An antibody Fv against an acidic face of an AIM24 family protein

The site on this target, an AIM24 family protein from Actinomycetes, posed a problem of charge. Its strands and loops mixed glutamates and aspartates with small nonpolar patches, and covering a carboxylate strips away water that a binder must repay with polar partners. All structures and outcomes here were computed, so experiments might show different binding effects.

Target sequence: MRFLVRADRDMTVVFEPTAEEVSLKPGETLTVEWFAEKTDGMVSLEEGDLVVSAPSGGYSRVWGSDGAEIYVGPDSGDDAR

Starting Fv, numbered sequentially along each chain: VH: QVQLKESGPGLVAPSQSLSITCTVSGFSLTDYAVNWVRQPPGKGLEWLGMILILGSTFYNSALKSRLSISKDNSKSQVFLKMNSLHTDDTARYYCARNTSRGMDYWGQGTTLTVSS VL: DIQMTQSPASLSASVGETVTITCRASGNVADNLAWYQQKQGKSPQLLVYYASKLADGVPSRFSGSGSGTQYSLKINSLQPEDFGSYYCQHLFTVRRTFGGGTKLEIK

Folding the sequences together gives this model.
């Protein structure tokens, strides 16, 4: 599953469960793709910030508007060591 | 080796403010977020908040108006401040390293007693 | 916020028995569920992650299971060192929440 996030102001996007964050300026976009067999991911609003939570057994990959991939933590099963 | 250690005042009067310092070693605050958790005597664990790698903070909704978390990466220190203390804030306060698996390393905790 | 309801609040069992502790979430936590063990007077220790994976050094008599909103921790062949408190905790949203805890007493 793939979707875009577009900021209308300075905001933070947090990726769970890794707790990695990406800062966006107004007009910037992220392309987010979930790699998972399930579709039970969540996007939450947290007082002007977004929290993107990957589906069961899955993980997120993220690209900026320039097409460059942004680190948002290891793939599922490989935690922050 | 990974270690976290809390240091605080021990005893504080009601209506005063709490400041606790978590000093970390064996990892960098530029690589891991840190959680704060408290435990009142004989009771369960209560998550207080988290400071992320780039400095964003998130707090327990019920306590947000009284909490502030900050850090100094160069000193390997995370700070918890809580205003307007009540006797109900008496607890052991922990800092814990965040990972995608959960809180893998915890400090020993420091006891705060709020009493007149 | 997703609330965690843990049961039972306390449990007495004999060495060698099998016990099960349950945790219910008010919303899906998508297997982002950890279990912690806290022995009397000590800091909590991570026991189970991703609902069912054992942390390093945890004996195989511990097992976690569940999905969605319903999760369980099972302890087979209870040992004296398993005495203490157990907490579930989710990390599906940024605001982590703990269950109320289960105090396990050995008869």
């Amino acid at each position: 599953m793939r979707f875009l996030v577009r900021a209308d102001r300075d905001m933070t996007v947090v990726f769970e469960p890794t707790a990695e964050e990406v800062s966006l300026k107004p007009g910037e976009t992220l392309t987010v793709e979930w790699f998972a067999e399930k579709t039970d991911g969540m996007v939450s609003l947290e007082e002007g910030d977004l929290v993107v939570s990957a589906p069961s057994g899955g993980y997120s990959r993220v690209w900026g508007s320039d097409g460059a991939e942004i680190y948002v933590g290891p793939d599922s099963g490989d935690d922050a060591r | 080796q990974v270690q976290l250690k809390e240091s605080g005042p021990g005893l504080v009067a009601p209506s005063q403010s709490l400041s606790i310092t978590c000093t970390v070693s064996g990892f960098s605050l530029t690589d891991y977020a840190v959680n704060w958790v408290r435990q009142p005597p004989g009771k369960g664990l209560e998550w207080l908040g988290m400071i992320l790698i780039l400095g964003s903070t998130f707090y327990n909704s019920a306590l947000k108006s009284r909490l502030s978390i900050s850090k100094d990466n160069s000193k390997s220190q995370v700070f918890l401040k809580m205003n307007s203390l009540h006797t109900d804030d008496t607890a052991r306060y922990y800092c814990a390293r965040n990972t995608s698996r959960g809180m893998d390393y915890w400090g020993q905790g420091t006891t705060l007693t709020v009493s007149s | 916020d997703i609330q965690m309801t843990q049961s039972p609040a306390s449990l007495s069992a004999s060495v060698g028995e099998t016990v099960t502790i349950t945790c219910r979430a008010s919303g899906n936590v998508a297997d982002n569920l950890a279990w912690y063990q806290q022995k009397q007077g000590k800091s909590p220790q991570l026991l189970v992650y991703y609902a069912s994976k054992l942390a390093d050094g945890v004996p195989s008599r511990f097992s976690g299971s569940g999905s969605g909103t319903q999760y369980s921790l099972k302890i087979n062949s209870l040992q004296p060192e398993d005495f203490g408190s157990y907490y579930c905790q989710h990390l599906f949203t940024v605001r982590r929440t703990f269950g109320g805890g289960t105090k396990l007493e050995i008869k």

In the starting model, heavy CDR-H2 lay against target Val14 and Glu21, while light CDR-L3 reached from target Met42 and Ser53 to Glu16 and Glu46. Each mutant was built on the best design so far, the incumbent, and compared with it.

Against the target, the heavy T99S + heavy R101E mutant was predicted to perform on a par with the incumbent. In CDR-H3, Arg101 had formed a salt bridge with target Asp79, whereas Glu101 found no lasting partner. Ser99, like the threonine, only grazed target Pro17. Tolerance of a charge reversal suggested that this bridge contributed little. Neither replacement was kept.

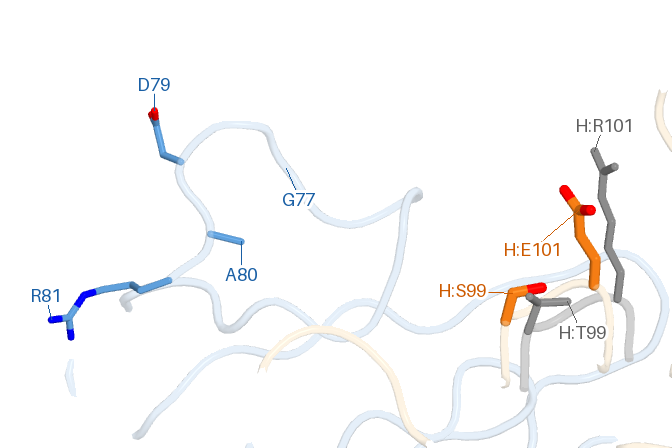
Heavy T99S + R101E near target Asp79 and Arg81, with old side chains gray, new ones orange and target residues blue. Here and below, any dashes link polar atoms that lie close in one sampled model; the text goes by what most predictions agree on, which may be fewer bonds.

The light L91Y + light R96T mutant was expected to bind far less strongly. In CDR-L3, Tyr91 rested on target Pro17, which leucine had only brushed, but Thr96 gave up the arginine's salt bridge to target Glu16. New contacts elsewhere did not compensate. Leaving that carboxylate without its cation was a plausible cost, though the tyrosine's bulk could also have mattered.

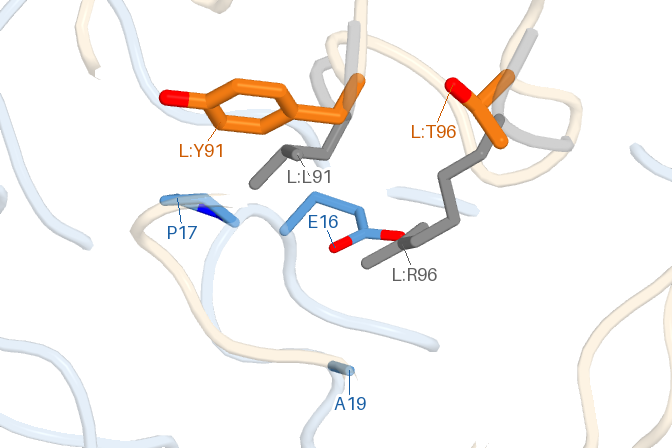
Light L91Y + R96T beside target Glu16, Pro17 and Ala19.

For heavy Y32F + light A30L, the predicted binding outlook was strongly negative. Heavy Tyr32 in CDR-H1 had lain against target Arg81, and light Ala30 in CDR-L1 against target Ser56. The mutant could not be placed reliably, so its contacts offered no explanation. Leucine may have been too large for the alanine's spot.

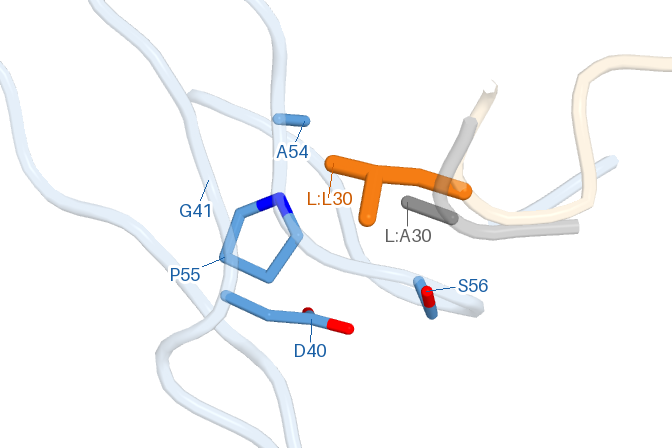
Light A30L by target Asp40, Pro55 and Ser56.

With light N32T + light F92I in place, the target was engaged far worse in the model than by the incumbent. Thr32 preserved the contact with target Pro17. Ile92 still met target Met42 and Ser53 but no longer reached Gly41, as the phenyl ring had. Light Asn28 and Ala30 lost target Asp40 and Ser56, and heavy Ile53 lost its backbone hydrogen bond to target Glu21. Either β-branched side chain may have shifted the fit.

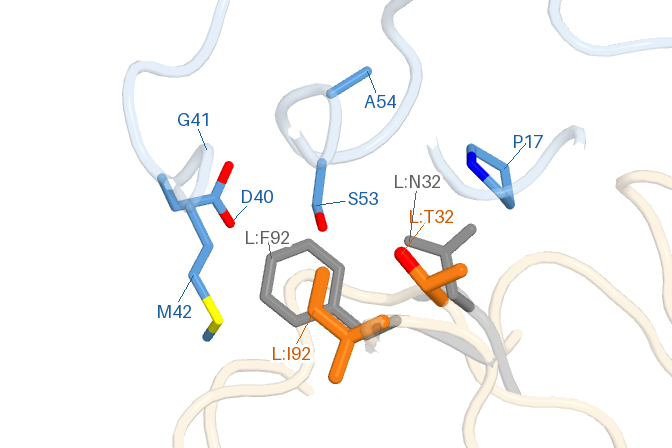
Light N32T + F92I with target Pro17, Gly41, Met42 and Ser53.

Assessed next, heavy L54M + light L91I was predicted to perform like the incumbent and was set aside. Heavy Met54 in CDR-H2 reproduced the leucine's packing and backbone hydrogen bond with target Glu21, as befits a bond that needs no particular side chain. Light Ile91 sat more closely on target Pro17, without evident benefit.

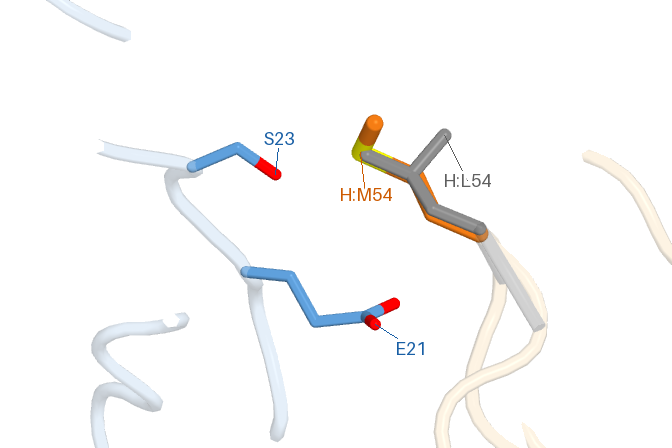
Heavy L54M next to target Glu21 and Ser23.

The heavy Y32D + light R95E form performed worse than the incumbent in the prediction. Heavy Asp32 let go of target Arg81, and light Glu95 lost the arginine's salt bridge to target Glu46. Light Arg96 gained a hydrogen bond to the backbone of target Pro17, but trading a cation for an acid near Glu46 probably cost more.

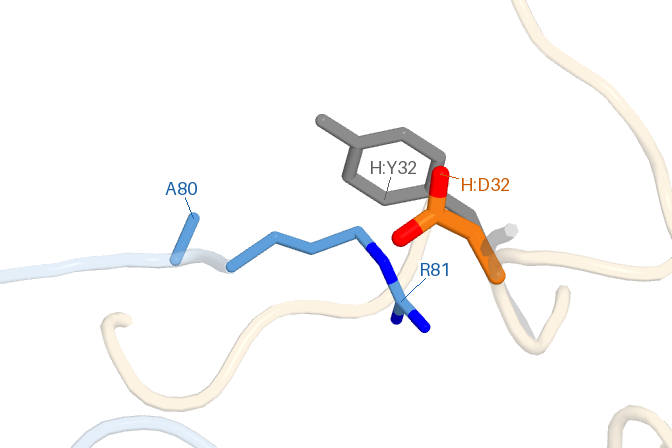
Heavy Y32D near target Ala80 and Arg81.

Edited by heavy Y32N + heavy R101K, the binder was expected to hold the target about as strongly, and the incumbent stayed. Asn32 and Lys101 made no persistent contacts, abandoning target Arg81 and Asp79. The target's C-terminal tail thus seemed dispensable, which pointed to the light-chain replacements as the likelier culprits in the earlier heavy Tyr32 mutants.

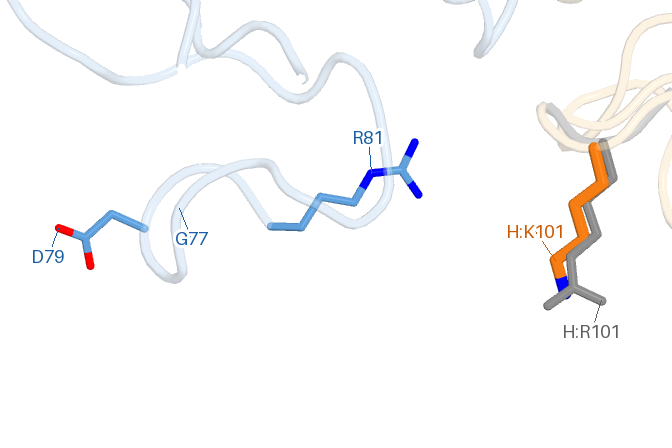
Heavy R101K near target Gly77, Asp79 and Arg81.

The computed outlook for light N28Q + light A30V was sharply negative. Asn28 had hydrogen-bonded to target Asp40 while Ala30 touched Ser56, and the mutant yielded no trustworthy placement. Both enlargements of Ala30 had now coincided with this result, hinting at tight space, although neither was tested alone.

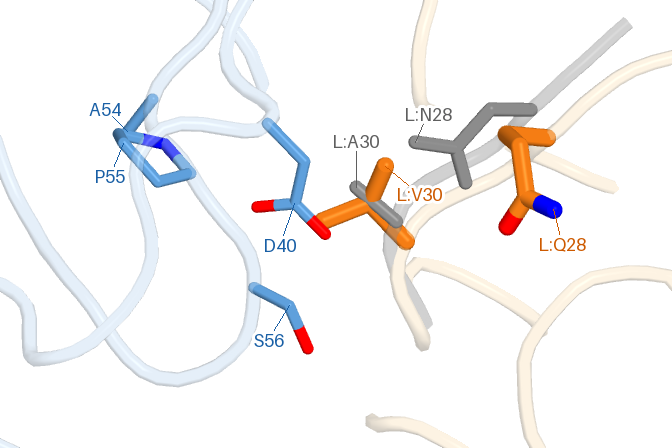
Light N28Q + A30V facing target Asp40, Pro55 and Ser56.

With heavy Y32L + light R96S, modelled engagement was worse than the incumbent's. Heavy Leu32 left target Arg81, and light Ser96 could not replace the salt bridge to target Glu16. Light Phe92 also loosened its hold on target Gly41 and Ser53, although CDR-H2 gained contacts. Since heavy Tyr32 had appeared expendable, the missing arginine was again the likelier cause.

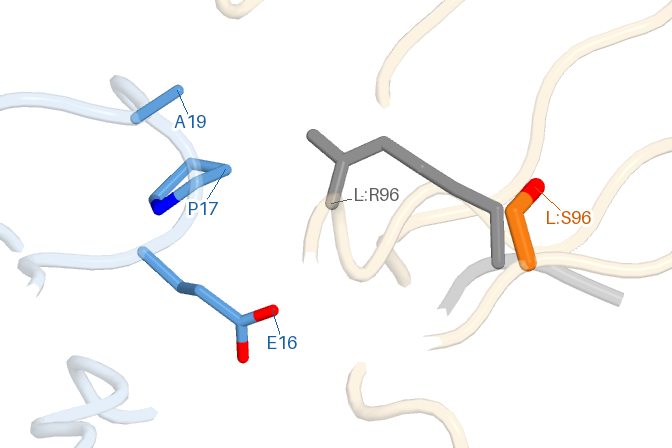
Light R96S beside target Glu16, Pro17 and Ala19.

The heavy S56D + light D56G mutant was predicted to underperform the incumbent. Heavy Ser56 had hydrogen-bonded to target Glu21. The aspartate touched target Thr12 instead and brought its charge close to Glu21 and Asp49. Light position 56 in CDR-L2 stayed clear of the target in both forms, so repulsion at the heavy position was the natural inference.

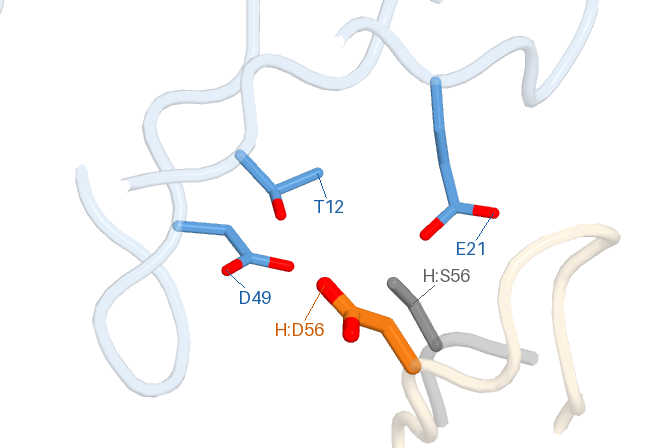
Heavy S56D among target Thr12, Glu21 and Asp49.

Against the target, heavy M103Q + light T93N was computed to perform better, and it became the incumbent. Light Thr93 had only skimmed the surface, whereas Asn93 hydrogen-bonded to target Ser44 and Glu46, its longer amide apparently suiting both hydroxyl and carboxylate. Light Val94 gained a backbone bond to target Glu16, while light Phe92 lost its bond to Ser53 and its contact with Gly41. Heavy position 103 had no steady contact before or after, making the asparagine the more probable contributor.

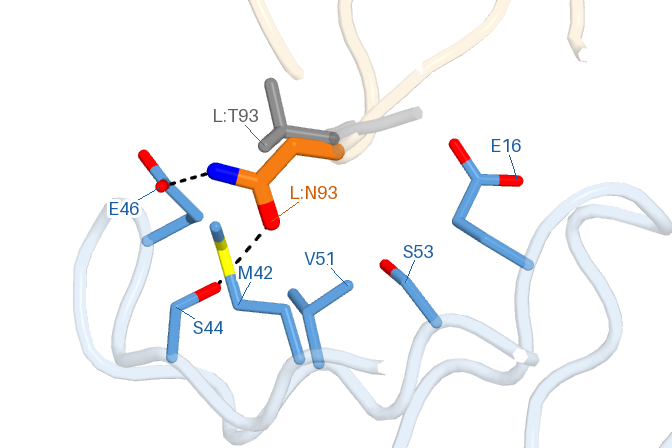
Light T93N with target Met42, Ser44, Glu46 and Ser53.

Carrying heavy I53D + light D31L, the binder was expected to bind less strongly than this new incumbent. Heavy Asp53 lost the isoleucine's backbone hydrogen bond to target Glu21 and put a carboxylate beside both Glu20 and Glu21. Light Leu31 met target Ser56 just as the aspartate had. Like-charge repulsion seemed the best explanation.

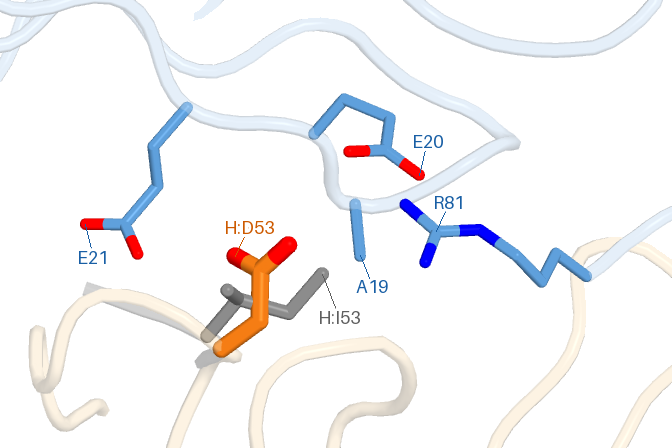
Heavy I53D next to target Glu20 and Glu21.

For heavy T57N + light V94L, the modelled outlook was negative. Heavy Asn57 lost the threonine's faint touch on target Glu47. Light Leu94 retained target Val14, Glu16 and Val51 but not Glu46, and heavy Phe58 came away from Val14. The larger leucine may have disturbed a nonpolar patch shared by both chains.

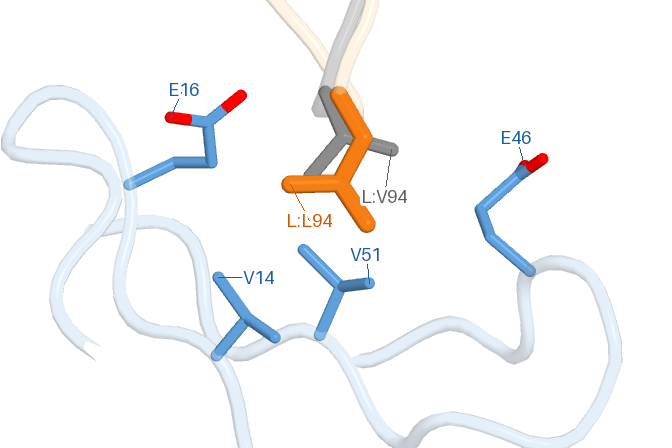
Light V94L among target Val14, Glu16, Glu46 and Val51.

With heavy I53K + heavy F58Y in place, the target was predicted to be engaged better, and both replacements were carried forward. Lys53 kept the backbone bond to target Glu21 and added a salt bridge to Glu20, offering the opposite charge to the earlier aspartate. Tyr58 preserved the ring's packing on target Val14, Glu46, Glu47 and Asp49, and its hydroxyl allowed a hydrogen bond to Asp49, though light Asn93 lost its bond to target Ser44. Each replacement served an acid, and their shares could not be separated.

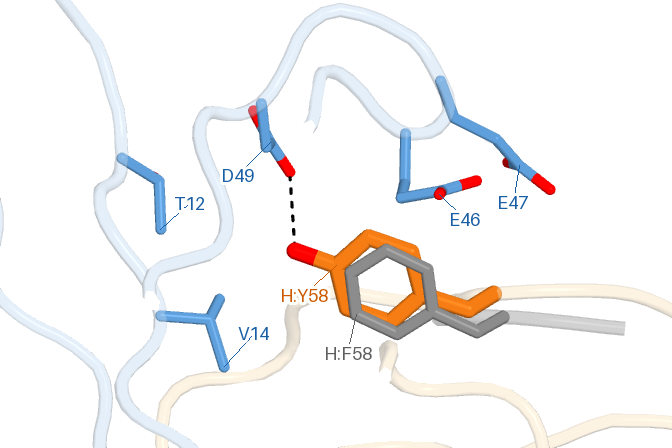
Heavy F58Y with target Val14, Glu46, Glu47 and Asp49.

On assessment, heavy Y59F + light Y50T was predicted to perform like the incumbent and was not adopted. Heavy Phe59 lacked the tyrosine's backbone hydrogen bond to target Glu47, and light Thr50 in CDR-L2 lost the ring's contact with target Ala80. These contacts were apparently worth little.

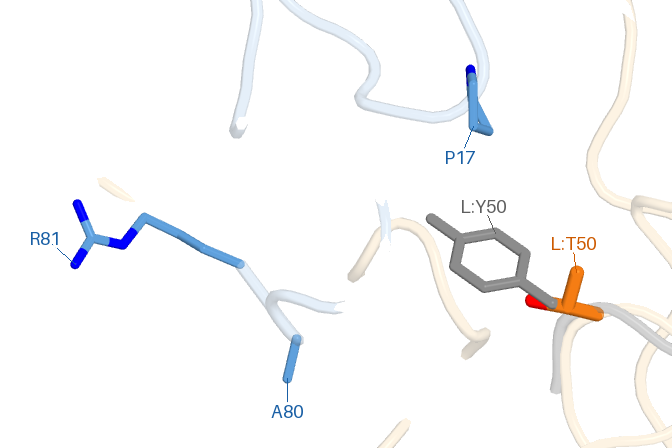
Light Y50T near target Pro17, Ala80 and Arg81.

The heavy N98E + heavy R101E form performed better in the model and took over as incumbent. Glu98, like the asparagine, only brushed target Ala19, and Glu101 gave up the arginine's by now marginal contact with target Asp78 and Asp79. Elsewhere, heavy Gly55 gained a backbone bond to target Glu21 and light Asn93 bonded to Glu16 and Ser44, while heavy Tyr58 and Tyr59 lost some contacts. The new side chains' own contacts did not explain the gain, which may have come indirectly through loop shape.

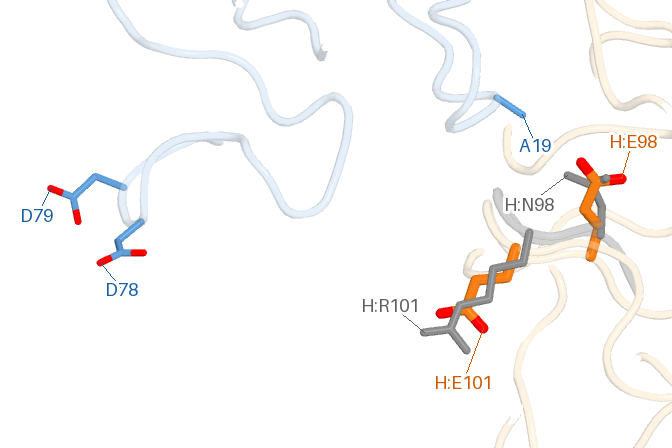
Heavy N98E + R101E near target Ala19, Asp78 and Asp79.

With light N32Y + light Y50N, the binder was expected to bind about as strongly, so the incumbent stood. Where Asn32 had hardly reached target Pro17, Tyr32 packed against it and Glu16 and hydrogen-bonded to the backbones of target Glu16 and Ala54. However, Asn50 surrendered the tyrosine's contact with Pro17, and light Asn28 and Asn93 lost their bonds to target Asp40 and Glu16. Gains and losses may have cancelled.

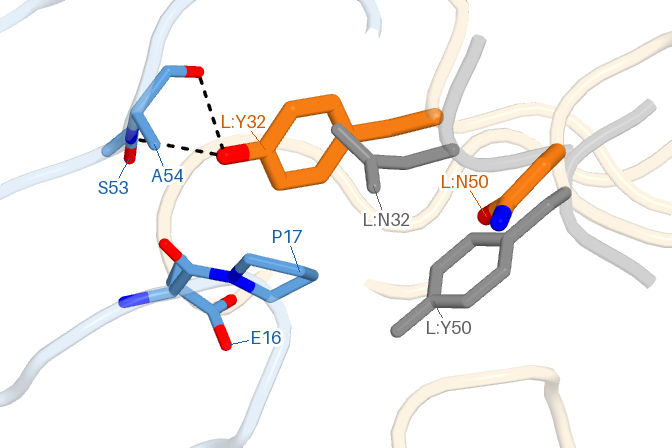
Light N32Y + Y50N around target Glu16, Pro17 and Ala54.

The best design overall carried heavy I53K + F58Y + N98E + R101E + M103Q and light T93N. It was predicted to bind far better than the starting Fv, with a confidently modelled interface.

Final sequence: VH: QVQLKESGPGLVAPSQSLSITCTVSGFSLTDYAVNWVRQPPGKGLEWLGMILKLGSTYYNSALKSRLSISKDNSKSQVFLKMNSLHTDDTARYYCARETSEGQDYWGQGTTLTVSS VL: DIQMTQSPASLSASVGETVTITCRASGNVADNLAWYQQKQGKSPQLLVYYASKLADGVPSRFSGSGSGTQYSLKINSLQPEDFGSYYCQHLFNVRRTFGGGTKLEIK

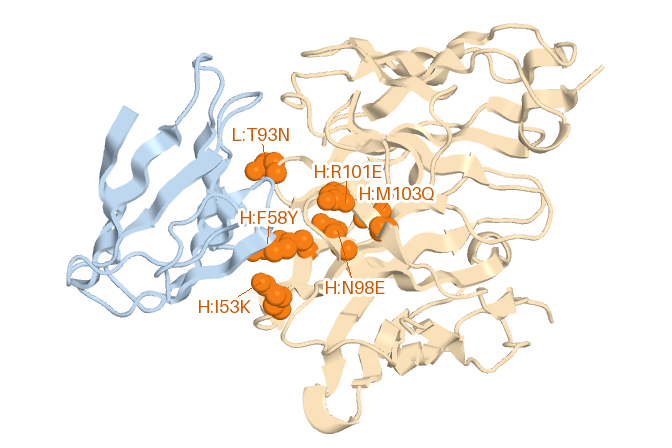
The final complex, with the target pale blue, the binder pale orange and side chains that differ from the start as orange spheres.

The predictions favored a binder that gave the target's strand carboxylates cations or hydrogen-bond donors. Light Arg95 and Arg96 paired with target Glu46 and Glu16, heavy Lys53 with Glu20, and heavy framework Lys64, never varied, with Glu47. Among neutral donors, the backbone of heavy residues 53 to 56 and the Ser56 hydroxyl held target Glu21, heavy Tyr58 served Asp49, and light Asn93 served Ser44 and Glu46. Nonpolar contact came from heavy Leu52 and Tyr58 on target Val14, a compact light Val94 on Val14 and Val51, and an aromatic light Phe92 on Met42. Near the target's Asp40 and Ser56 loops, the models preferred light Asn28 and a small Ala30.

With the caveat that replacements came in pairs, the predictions disfavored acids at heavy 53 and 56, loss of either CDR-L3 arginine, and extra bulk at light 30 or 94. Contacts with the target's tail seemed to add little, and acids were accepted at heavy 98 and 101, so the models rewarded positive charge where it met a particular carboxylate in the heart of the site rather than across the whole binder.